Antibody substitutions at the surface of acetolactate synthase

The target was acetolactate synthase from Dethiosulfovibrio, possibly a single domain of it: MYRRIGVLAQDEPGTMVRIASMVLRRGYDLVSFSAERGREDGLCWCRLEVAEGQERCDRMILQLRRLMETVEVVLFEGASDFERERRSA

The starting antibody Fv, numbered sequentially along each chain, was: VH: EVQLVESGGGLVQPGGSLRLSCAASGFTYNRYRMHWVRQAPGKGLEWVASILPVVGLTYYADSVKGRFTISADTSKNTAYLQMNSLRAEDTAVYYCARNANGNGPLGPLAYWGQGTLVTVSS VL: DIQMTQSPSSLSASVGDRVTITCRASQSIFSELAWYQQKPGKAPKLLIYSASTLQSGVPSRFSGSRSGTDFTLTISSLQPEDFATYYCQQSLNRYLTFGQGTKVEIK

Predicted complex (target, then binder):
């Protein structure tokens, strides 16, 4: 089963690459990565799916939160949770 | 300097409702996670709810899910806790709190208000 | 869910004593643990975060350590202002979890 991670980060040119590179360089099993730029608040959501157990996923989340660009990292419990939370704001 | 001021506590009957407010100052409001933590008389600390105002992302403890709603008004730098269907076990001092850093470890709550008392009693 | 088991629930000590409080996590939380001090009628005050890093303004007599899932708060020489209740809190995930508290009383 894949674990779904959302990274809310500064919308800067290198942000997507830095997030993906951190995950891959640390040896996490990254299954998918997507992101869309263009929010008016200067942020973007990056969506990751990883084939990792809970402990390694928690470690990855801590490492993602330490990046300068990162505002928040969320572990989603369902495929649609990310979209639903964004719309309810 | 960071300041958090709670208001809206009081006496309410079981089944009633209250809305708590947490007025914040001294930081860029919308990018810090805000929390409500409560403490029943003579008891320990219990996390209640959290919000990240910039995207409206919310989380709730199981004990309040479906009854309480956390929200924020970024134009007023204020977080709210709407408490419905109140029960005697909701009696507590309610604190608002903010994380130490906007982009860092989740849990360390460096800034706290002074609390507002909610009493649920017939 | 991560459970935090704190011990002892209370202790009595004299000024100058070395005081040790422990907290055990039900799973690995790495070093993501905070310690708080609370005096009657006051809000909690952050003492330590990331298991061992002192918050700004906290006296150096306070220290924190980790061994696996066991965490320790130590007060090297208890002062009159240190009689309070202490809480640990896991800071790993968004579902914040506190220990039950340890009341430090004057002997």
């Amino acid at each position: 089963m894949y674990r779904r991670i959302g990274v809310l980060a500064q919308d800067e040119p290198g942000t997507m690459v830095r997030i993906a590179s951190m995950v891959l360089r640390r040896g996490y099993d990254l299954v998918s990565f997507s992101a869309e730029r263009g929010r008016e608040d200067g942020l973007c959501w990056c969506r990751l799916e990883v084939a990792e157990g809970q402990e390694r996923c928690d470690r990855m989340i801590l490492q993602l939160r330490r990046l300068m660009e990162t505002v928040e990292v969320v572990l989603f419990e369902g495929a649609s949770d990310f979209e639903r939370e964004r719309r309810s704001a | 300097e960071v300041q958090l001021v709670e208001s809206g506590g009081g006496l309410v009957q079981p089944g009633g409702s209250l809305r708590l407010s947490c007025a914040a100052s001294g930081f860029t409001y919308n990018r810090y996670r805000m929390h409500w933590v409560r403490q029943a008389p003579g008891k320990g600390l219990e996390w209640v709810a959290s919000i990240l105002p910039v995207v409206g992302l919310t989380y709730y403890a199981d004990s309040v899910k479906g009854r309480f709603t956390i929200s924020a008004d970024t134009s007023k730098n204020t977080a709210y806790l709407q408490m419905n269907s109140l029960r005697a076990e909701d009696t507590a001092v309610y604190y608002c709190a903010r994380n130490a850093n906007g982009n860092g470890p989740l849990g360390p709550l460096a800034y706290w208000g002074q609390g507002t008392l909610v009493t649920v009693s017939s | 869910d991560i459970q935090m088991t704190q011990s002892p629930s209370s202790l009595s000590a004299s000024v100058g004593d070395r005081v040790t409080i422990t907290c055990r996590a039900s799973q690995s939380i790495f070093s993501e643990l905070a310690w708080y001090q609370q005096k009657p009628g006051k809000a909690p005050k952050l003492l330590i975060y990331s298991a061992s890093t002192l918050q700004s303004g906290v006296p150096s007599r306070f220290s924190g350590s980790r061994s696996g899932t066991d965490f320790t708060l130590t007060i090297s020489s208890l002062q009159p202002e240190d009689f309070a209740t202490y809480y640990c809190q896991q800071s790993l995930n968004r579902y914040l979890t506190f220990g039950q508290g340890t009341k430090v009383e004057i002997k």

All structures and rankings here came from computation, and none from laboratory measurement.

The first variant, VH V54T with VL F30Y, ranked far lower than the starting design. VH Val54 had rested against target Leu43, and VL Phe30 against target Glu55, Asp58, Arg59 and Leu62. Each substitution introduced a hydroxyl, which may have been costly to bury, but no reliable pose emerged to show this.

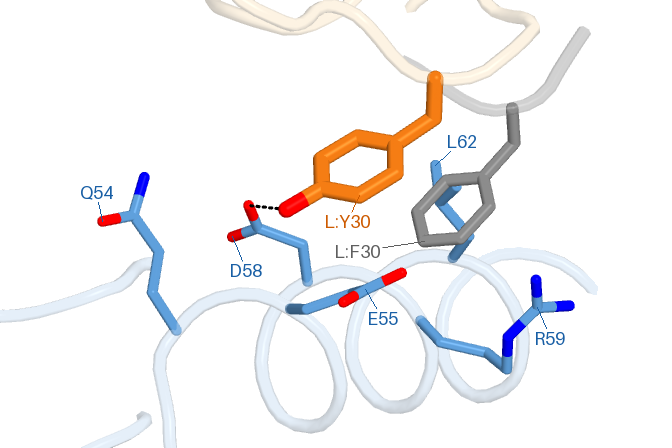
VL F30Y near target Glu55, Asp58, Arg59 and Leu62, with the old side chain gray, the new one orange and the target's residues blue. These views use one predicted model apiece and draw its polar contacts as dashes; the discussion ignores those that don't recur across predictions.

Combining VH V54T and G102Q with VL R94S gave a lower rank. Besides altering the contact with target Leu43, it replaced VH Gly102, which grazed target Val71, and VL Arg94, which grazed target Val74, Leu75 and Glu77. The pose was uncertain, and no single cause could be identified.

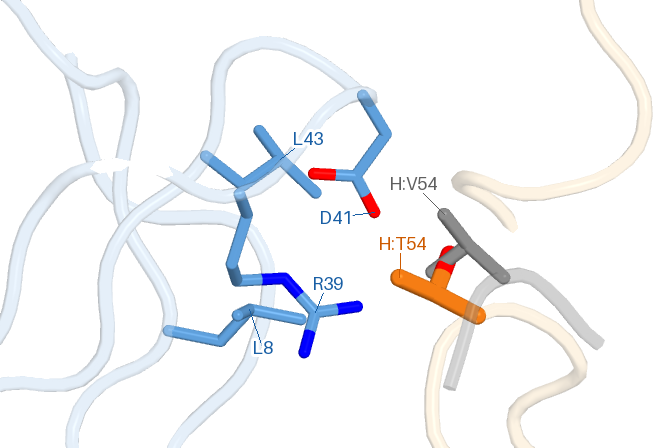
VH V54T near target Leu8, Arg39, Asp41 and Leu43.

VH G104R with P105S left the rank essentially unchanged, and neither was kept. Gly104 had only brushed target Arg65, whereas the arginine hydrogen-bonded to the backbone of target Leu67. Position 105 made no steady contact either way, and VL Arg94 settled against target Glu77. The added contacts brought no evident net benefit.

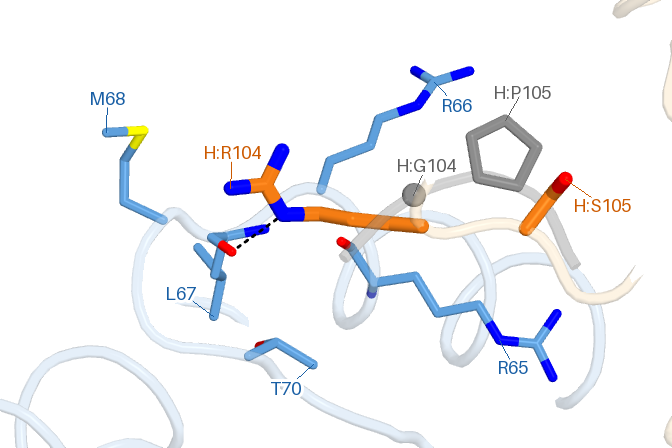
VH G104R and P105S near target Arg65, Arg66, Leu67, Met68 and Thr70.

A variant with VH R31K and V54L ranked about level and was also set aside. Lysine lost the contacts that Arg31 had made with target Leu43 and the backbone of target Asp41, while leucine maintained the packing of position 54 against Leu43. The arginine's contacts therefore seemed dispensable in this setting.

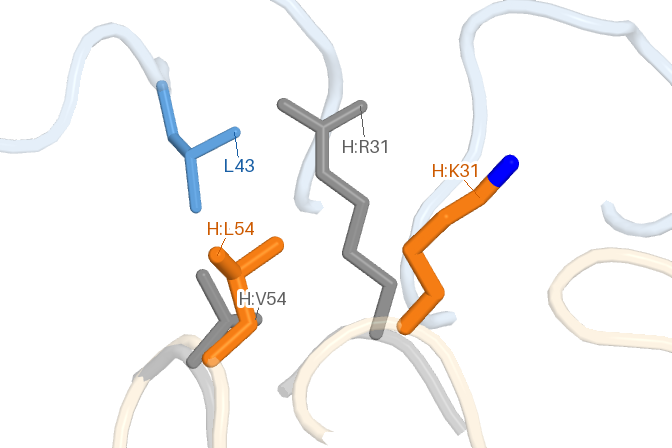
VH R31K and V54L beside target Leu43, with the old binder laid onto the new pose.

With VH V54T and N103I and VL E32Y, the rank fell steeply. VH Asn103 had hydrogen-bonded to the backbone of target Met68, which an isoleucine side chain cannot do. VL Glu32 had touched target Leu62 and formed a salt bridge with target Arg66, which requires a charge that tyrosine lacks. Either loss, or the threonine, might explain why the complex could not be placed confidently.

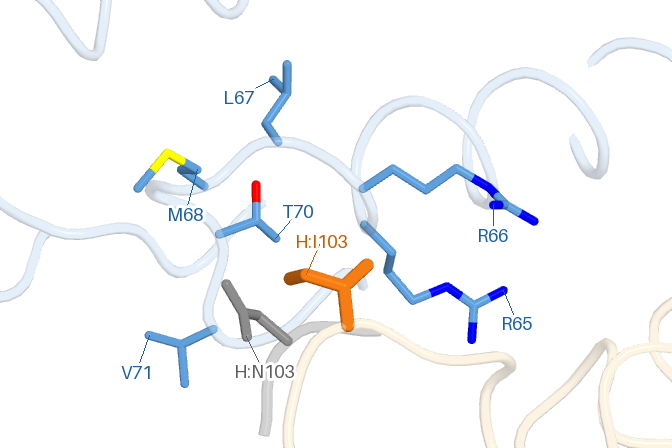
VH N103I near target Arg65 to Met68, Thr70 and Val71, with the variant laid onto the earlier design's pose.

VL F30N with R94H ranked far lower, without a dependable pose. Histidine replaced an arginine that had little contact to lose, but the small, polar asparagine replaced a ring lying across the target helix around Leu62. Loss of that nonpolar cover was a plausible cause.

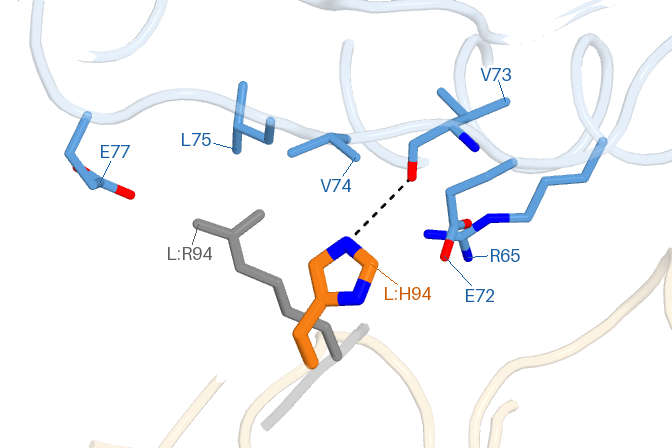
VL R94H near target Arg65, Glu72 to Leu75, and Glu77.

VH L57H and G102Y with VL N93R ranked higher and became the best design so far. At VH 57, leucine had packed against target Trp45 and Glu85, and histidine lay against Val74 and Glu85 instead. VH Tyr102 packed against target Val71, which glycine had scarcely reached, and hydrogen-bonded to target Gln10. VL Arg93 formed a salt bridge with target Asp58, where asparagine had made no lasting contact. Longer side chains had apparently reached unused partners, although their contributions could not be separated.

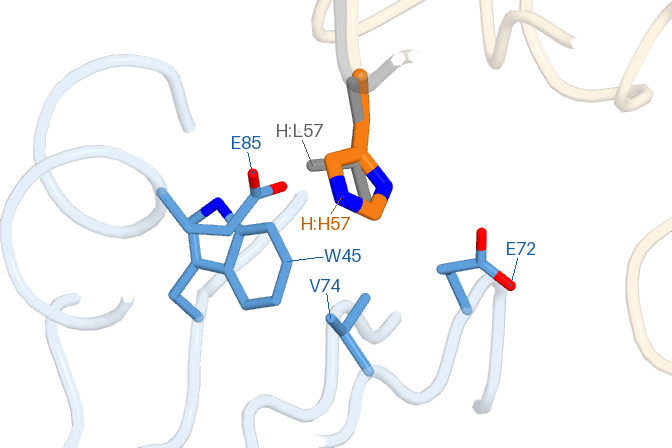
VH L57H near target Trp45, Glu72, Val74 and Glu85.

On this new background, VH R33T with Y59K ranked much lower and gave no trustworthy pose. Tyr59 had only skimmed target Val74, but Arg33 had formed a salt bridge with target Glu72. Threonine is short and neutral, so the loss of that charge pair was the likelier explanation.

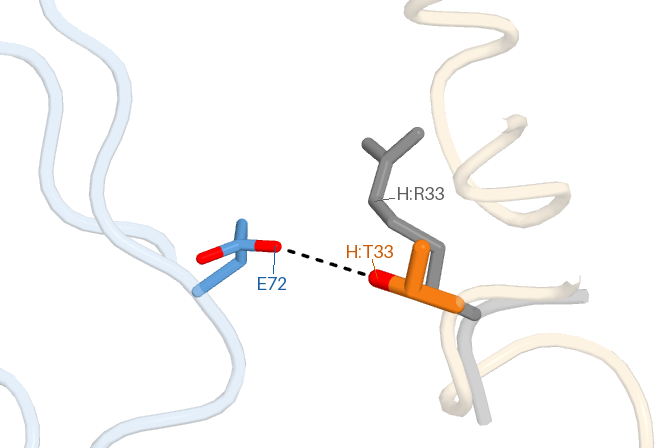
VH R33T beside target Glu72.

The rank also dropped sharply for VH V54L with VL R93N. The pose was unresolved, but the return to asparagine removed the charge that had paired with target Asp58. Since leucine at VH 54 had earlier been tolerated against target Leu43, suspicion fell mainly on the missing salt bridge.

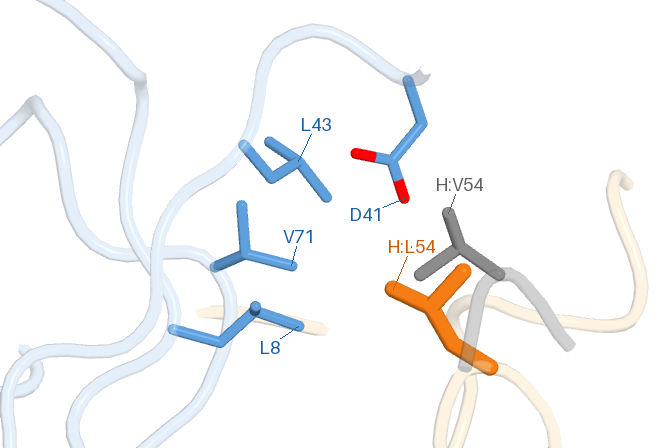
VH V54L near target Leu8, Asp41, Leu43 and Val71.

VH R31Q with L106D ranked lower. Arg31 had contacted target Asp41 and Leu43, and Leu106 had packed against target Arg65. Aspartate might have paired with that arginine, but no credible pose supported the idea. The site may prefer nonpolar contact along the arginine's chain, though the glutamine could also have contributed.

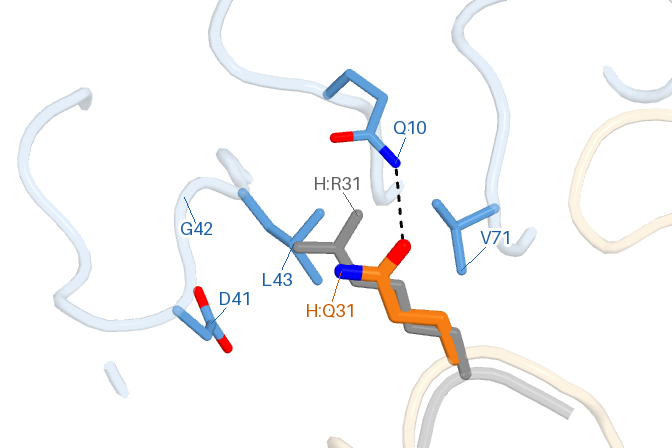
VH R31Q near target Gln10, Asp41, Gly42, Leu43 and Val71.

A variant carrying VH N103L and L106P with VL F30L ranked far lower. It removed the VH amide that had bonded to the backbone of target Met68, and reshaped the nonpolar contacts of VH 106 with target Arg65 and of VL 30 with target Asp58, Arg59 and Leu62. The modelled arrangement was too uncertain to distinguish these effects.

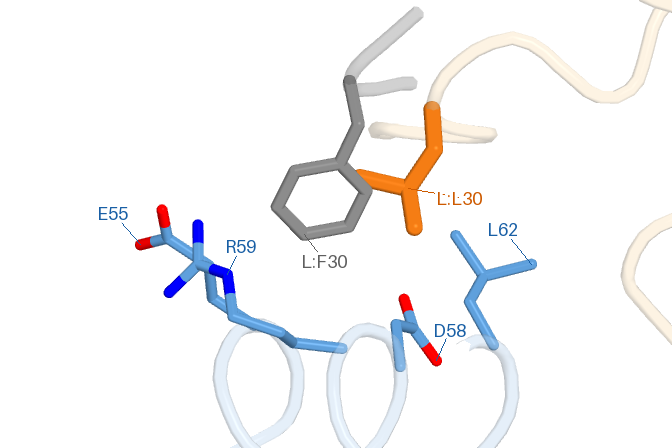
VL F30L near target Glu55, Asp58, Arg59 and Leu62.

VH L52F and V54L, together with VL S28D, lowered the rank greatly. Both VH side chains grew, one where it had met target Glu72 and the other at target Leu43. VL 28 gained a negative charge close to target Glu55. Crowding and repulsion were both possible, with no firm pose to decide between them.

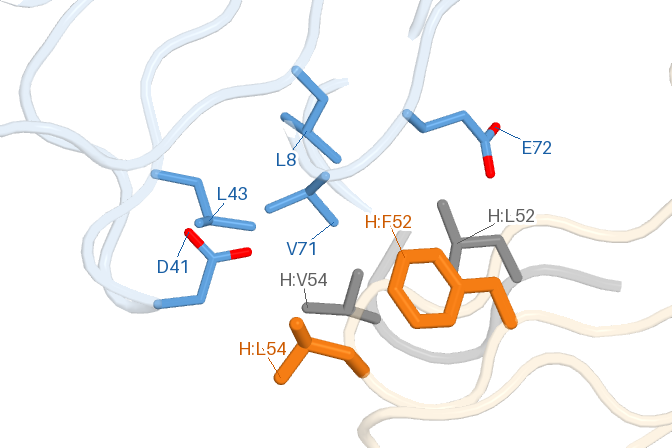
VH L52F and V54L near target Leu8, Asp41, Leu43, Val71 and Glu72.

The conservative pair VL L92V and R93K ranked far lower and left the pose in doubt. Leu92 had packed against target Asp58 and Leu62 while its backbone hydrogen-bonded to target Arg65. Valine has less reach, and lysine keeps the charge of Arg93 but lacks the flat guanidinium group that had engaged Asp58. Shape may have mattered here as well as charge.

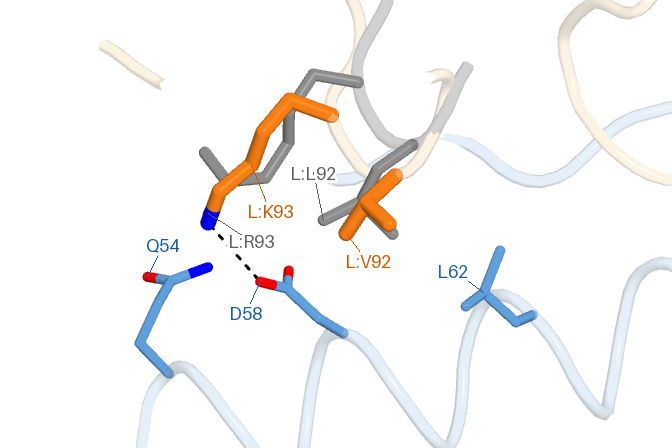
VL L92V and R93K near target Gln54, Asp58 and Leu62.

VL F30L with S31E ranked higher and took over as the best design so far. Leucine preserved the packing against target Asp58, Arg59 and Leu62 and also met Glu55, so an aromatic ring was evidently unnecessary. Ser31 had lacked a steady partner, whereas glutamate formed salt bridges with target Arg59 and Arg66, a plausible source of the gain. Elsewhere, VH His57 left target Val74 and hydrogen-bonded to target Glu72, while VH Arg31 and Tyr102 lost their packing against target Leu43 and Val71, respectively.

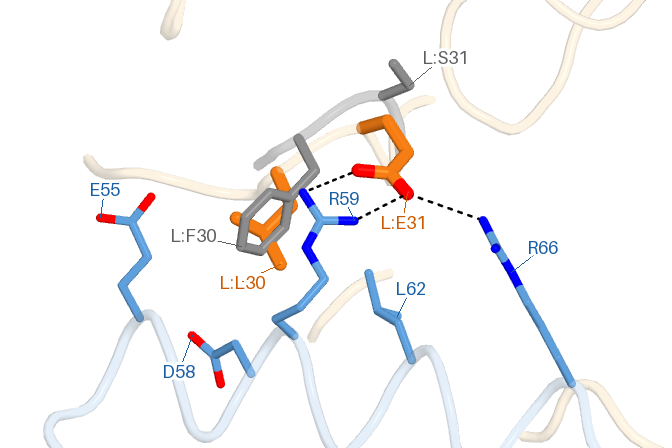
VL F30L and S31E near target Glu55, Asp58, Arg59, Leu62 and Arg66.

Adding VH L106P and VL R94Y produced a higher rank, and both were carried forward. VH Leu106 had by then been only loosely touching target Arg65, and proline packed against it. VL Arg94 had merely grazed target Leu75, whereas tyrosine lay against target Arg65, Glu72, Val73 and Val74 and hydrogen-bonded to the Val73 backbone. Its ring and hydroxyl seemed well suited to a site between helix and strand.

VH His57 also packed against target Glu72, VH Asn103 packed against target Val71, and VH Gly104 formed a backbone-to-backbone hydrogen bond with that valine. With VH L106P and VL F30L both now accommodated, VH N103L became the main suspect in the earlier variant that combined all three.

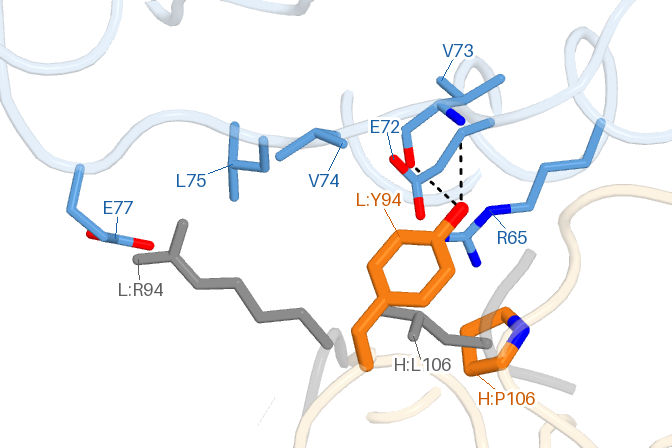
VL R94Y and VH L106P near target Arg65, Glu72 to Leu75, and Glu77.

VH P106W with VL S28Y ranked far lower than the best design so far. Tryptophan still packed against target Arg65, and tyrosine only brushed target Glu55, where serine had brushed both Glu55 and Asp58. The pose shifted, however, and VH Asn103 and Gly104 lost their contacts with target Val71. The added bulk may have displaced that loop from the strand.

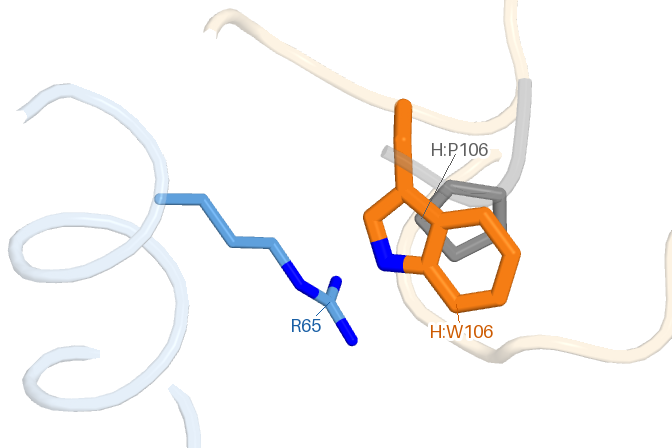
VH P106W beside target Arg65.

The best design overall carried VH L57H, G102Y and L106P with VL F30L, S31E, N93R and R94Y. It ranked far higher than the start, and its interface was predicted with moderate confidence: VH: EVQLVESGGGLVQPGGSLRLSCAASGFTYNRYRMHWVRQAPGKGLEWVASILPVVGHTYYADSVKGRFTISADTSKNTAYLQMNSLRAEDTAVYYCARNANYNGPPGPLAYWGQGTLVTVSS VL: DIQMTQSPSSLSASVGDRVTITCRASQSILEELAWYQQKPGKAPKLLIYSASTLQSGVPSRFSGSRSGTDFTLTISSLQPEDFATYYCQQSLRYYLTFGQGTKVEIK

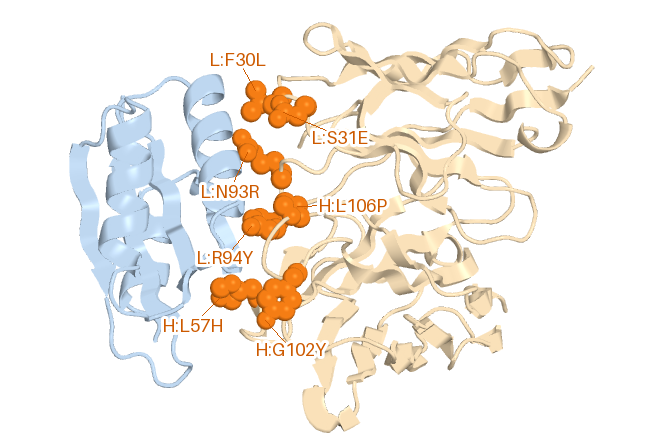
The whole final complex, with the target pale blue, the binder pale orange and side chains that differ from the start as orange spheres.

Along the target helix, the predictions favored complementary charges around a nonpolar center. VL Arg93 paired with target Asp58 and VL Glu31 with target Arg59, while VL Leu30, Glu32 and Leu92 covered target Leu62. The framework residue VL Arg66 remained near target Arg59, an unrelieved pairing of like charges.

Along the strands, they favored VH Arg33 and His57 as partners for target Glu72, VH Val55 against target Leu8, and a polar VH Asn103, which finally bonded to the backbone of target Thr70, beside Gly104 at target Val71. Target Arg65 was best met by a compact VH Pro106 and an aromatic VL Tyr94.

Although substitutions were always tested in groups, the predictions argued against removing the arginines at VH 33 and VL 93, shortening VL Leu92, and placing threonine at VH 54, a polar group at VL 30, a hydrophobic side chain at VH 103, or tryptophan or aspartate at VH 106.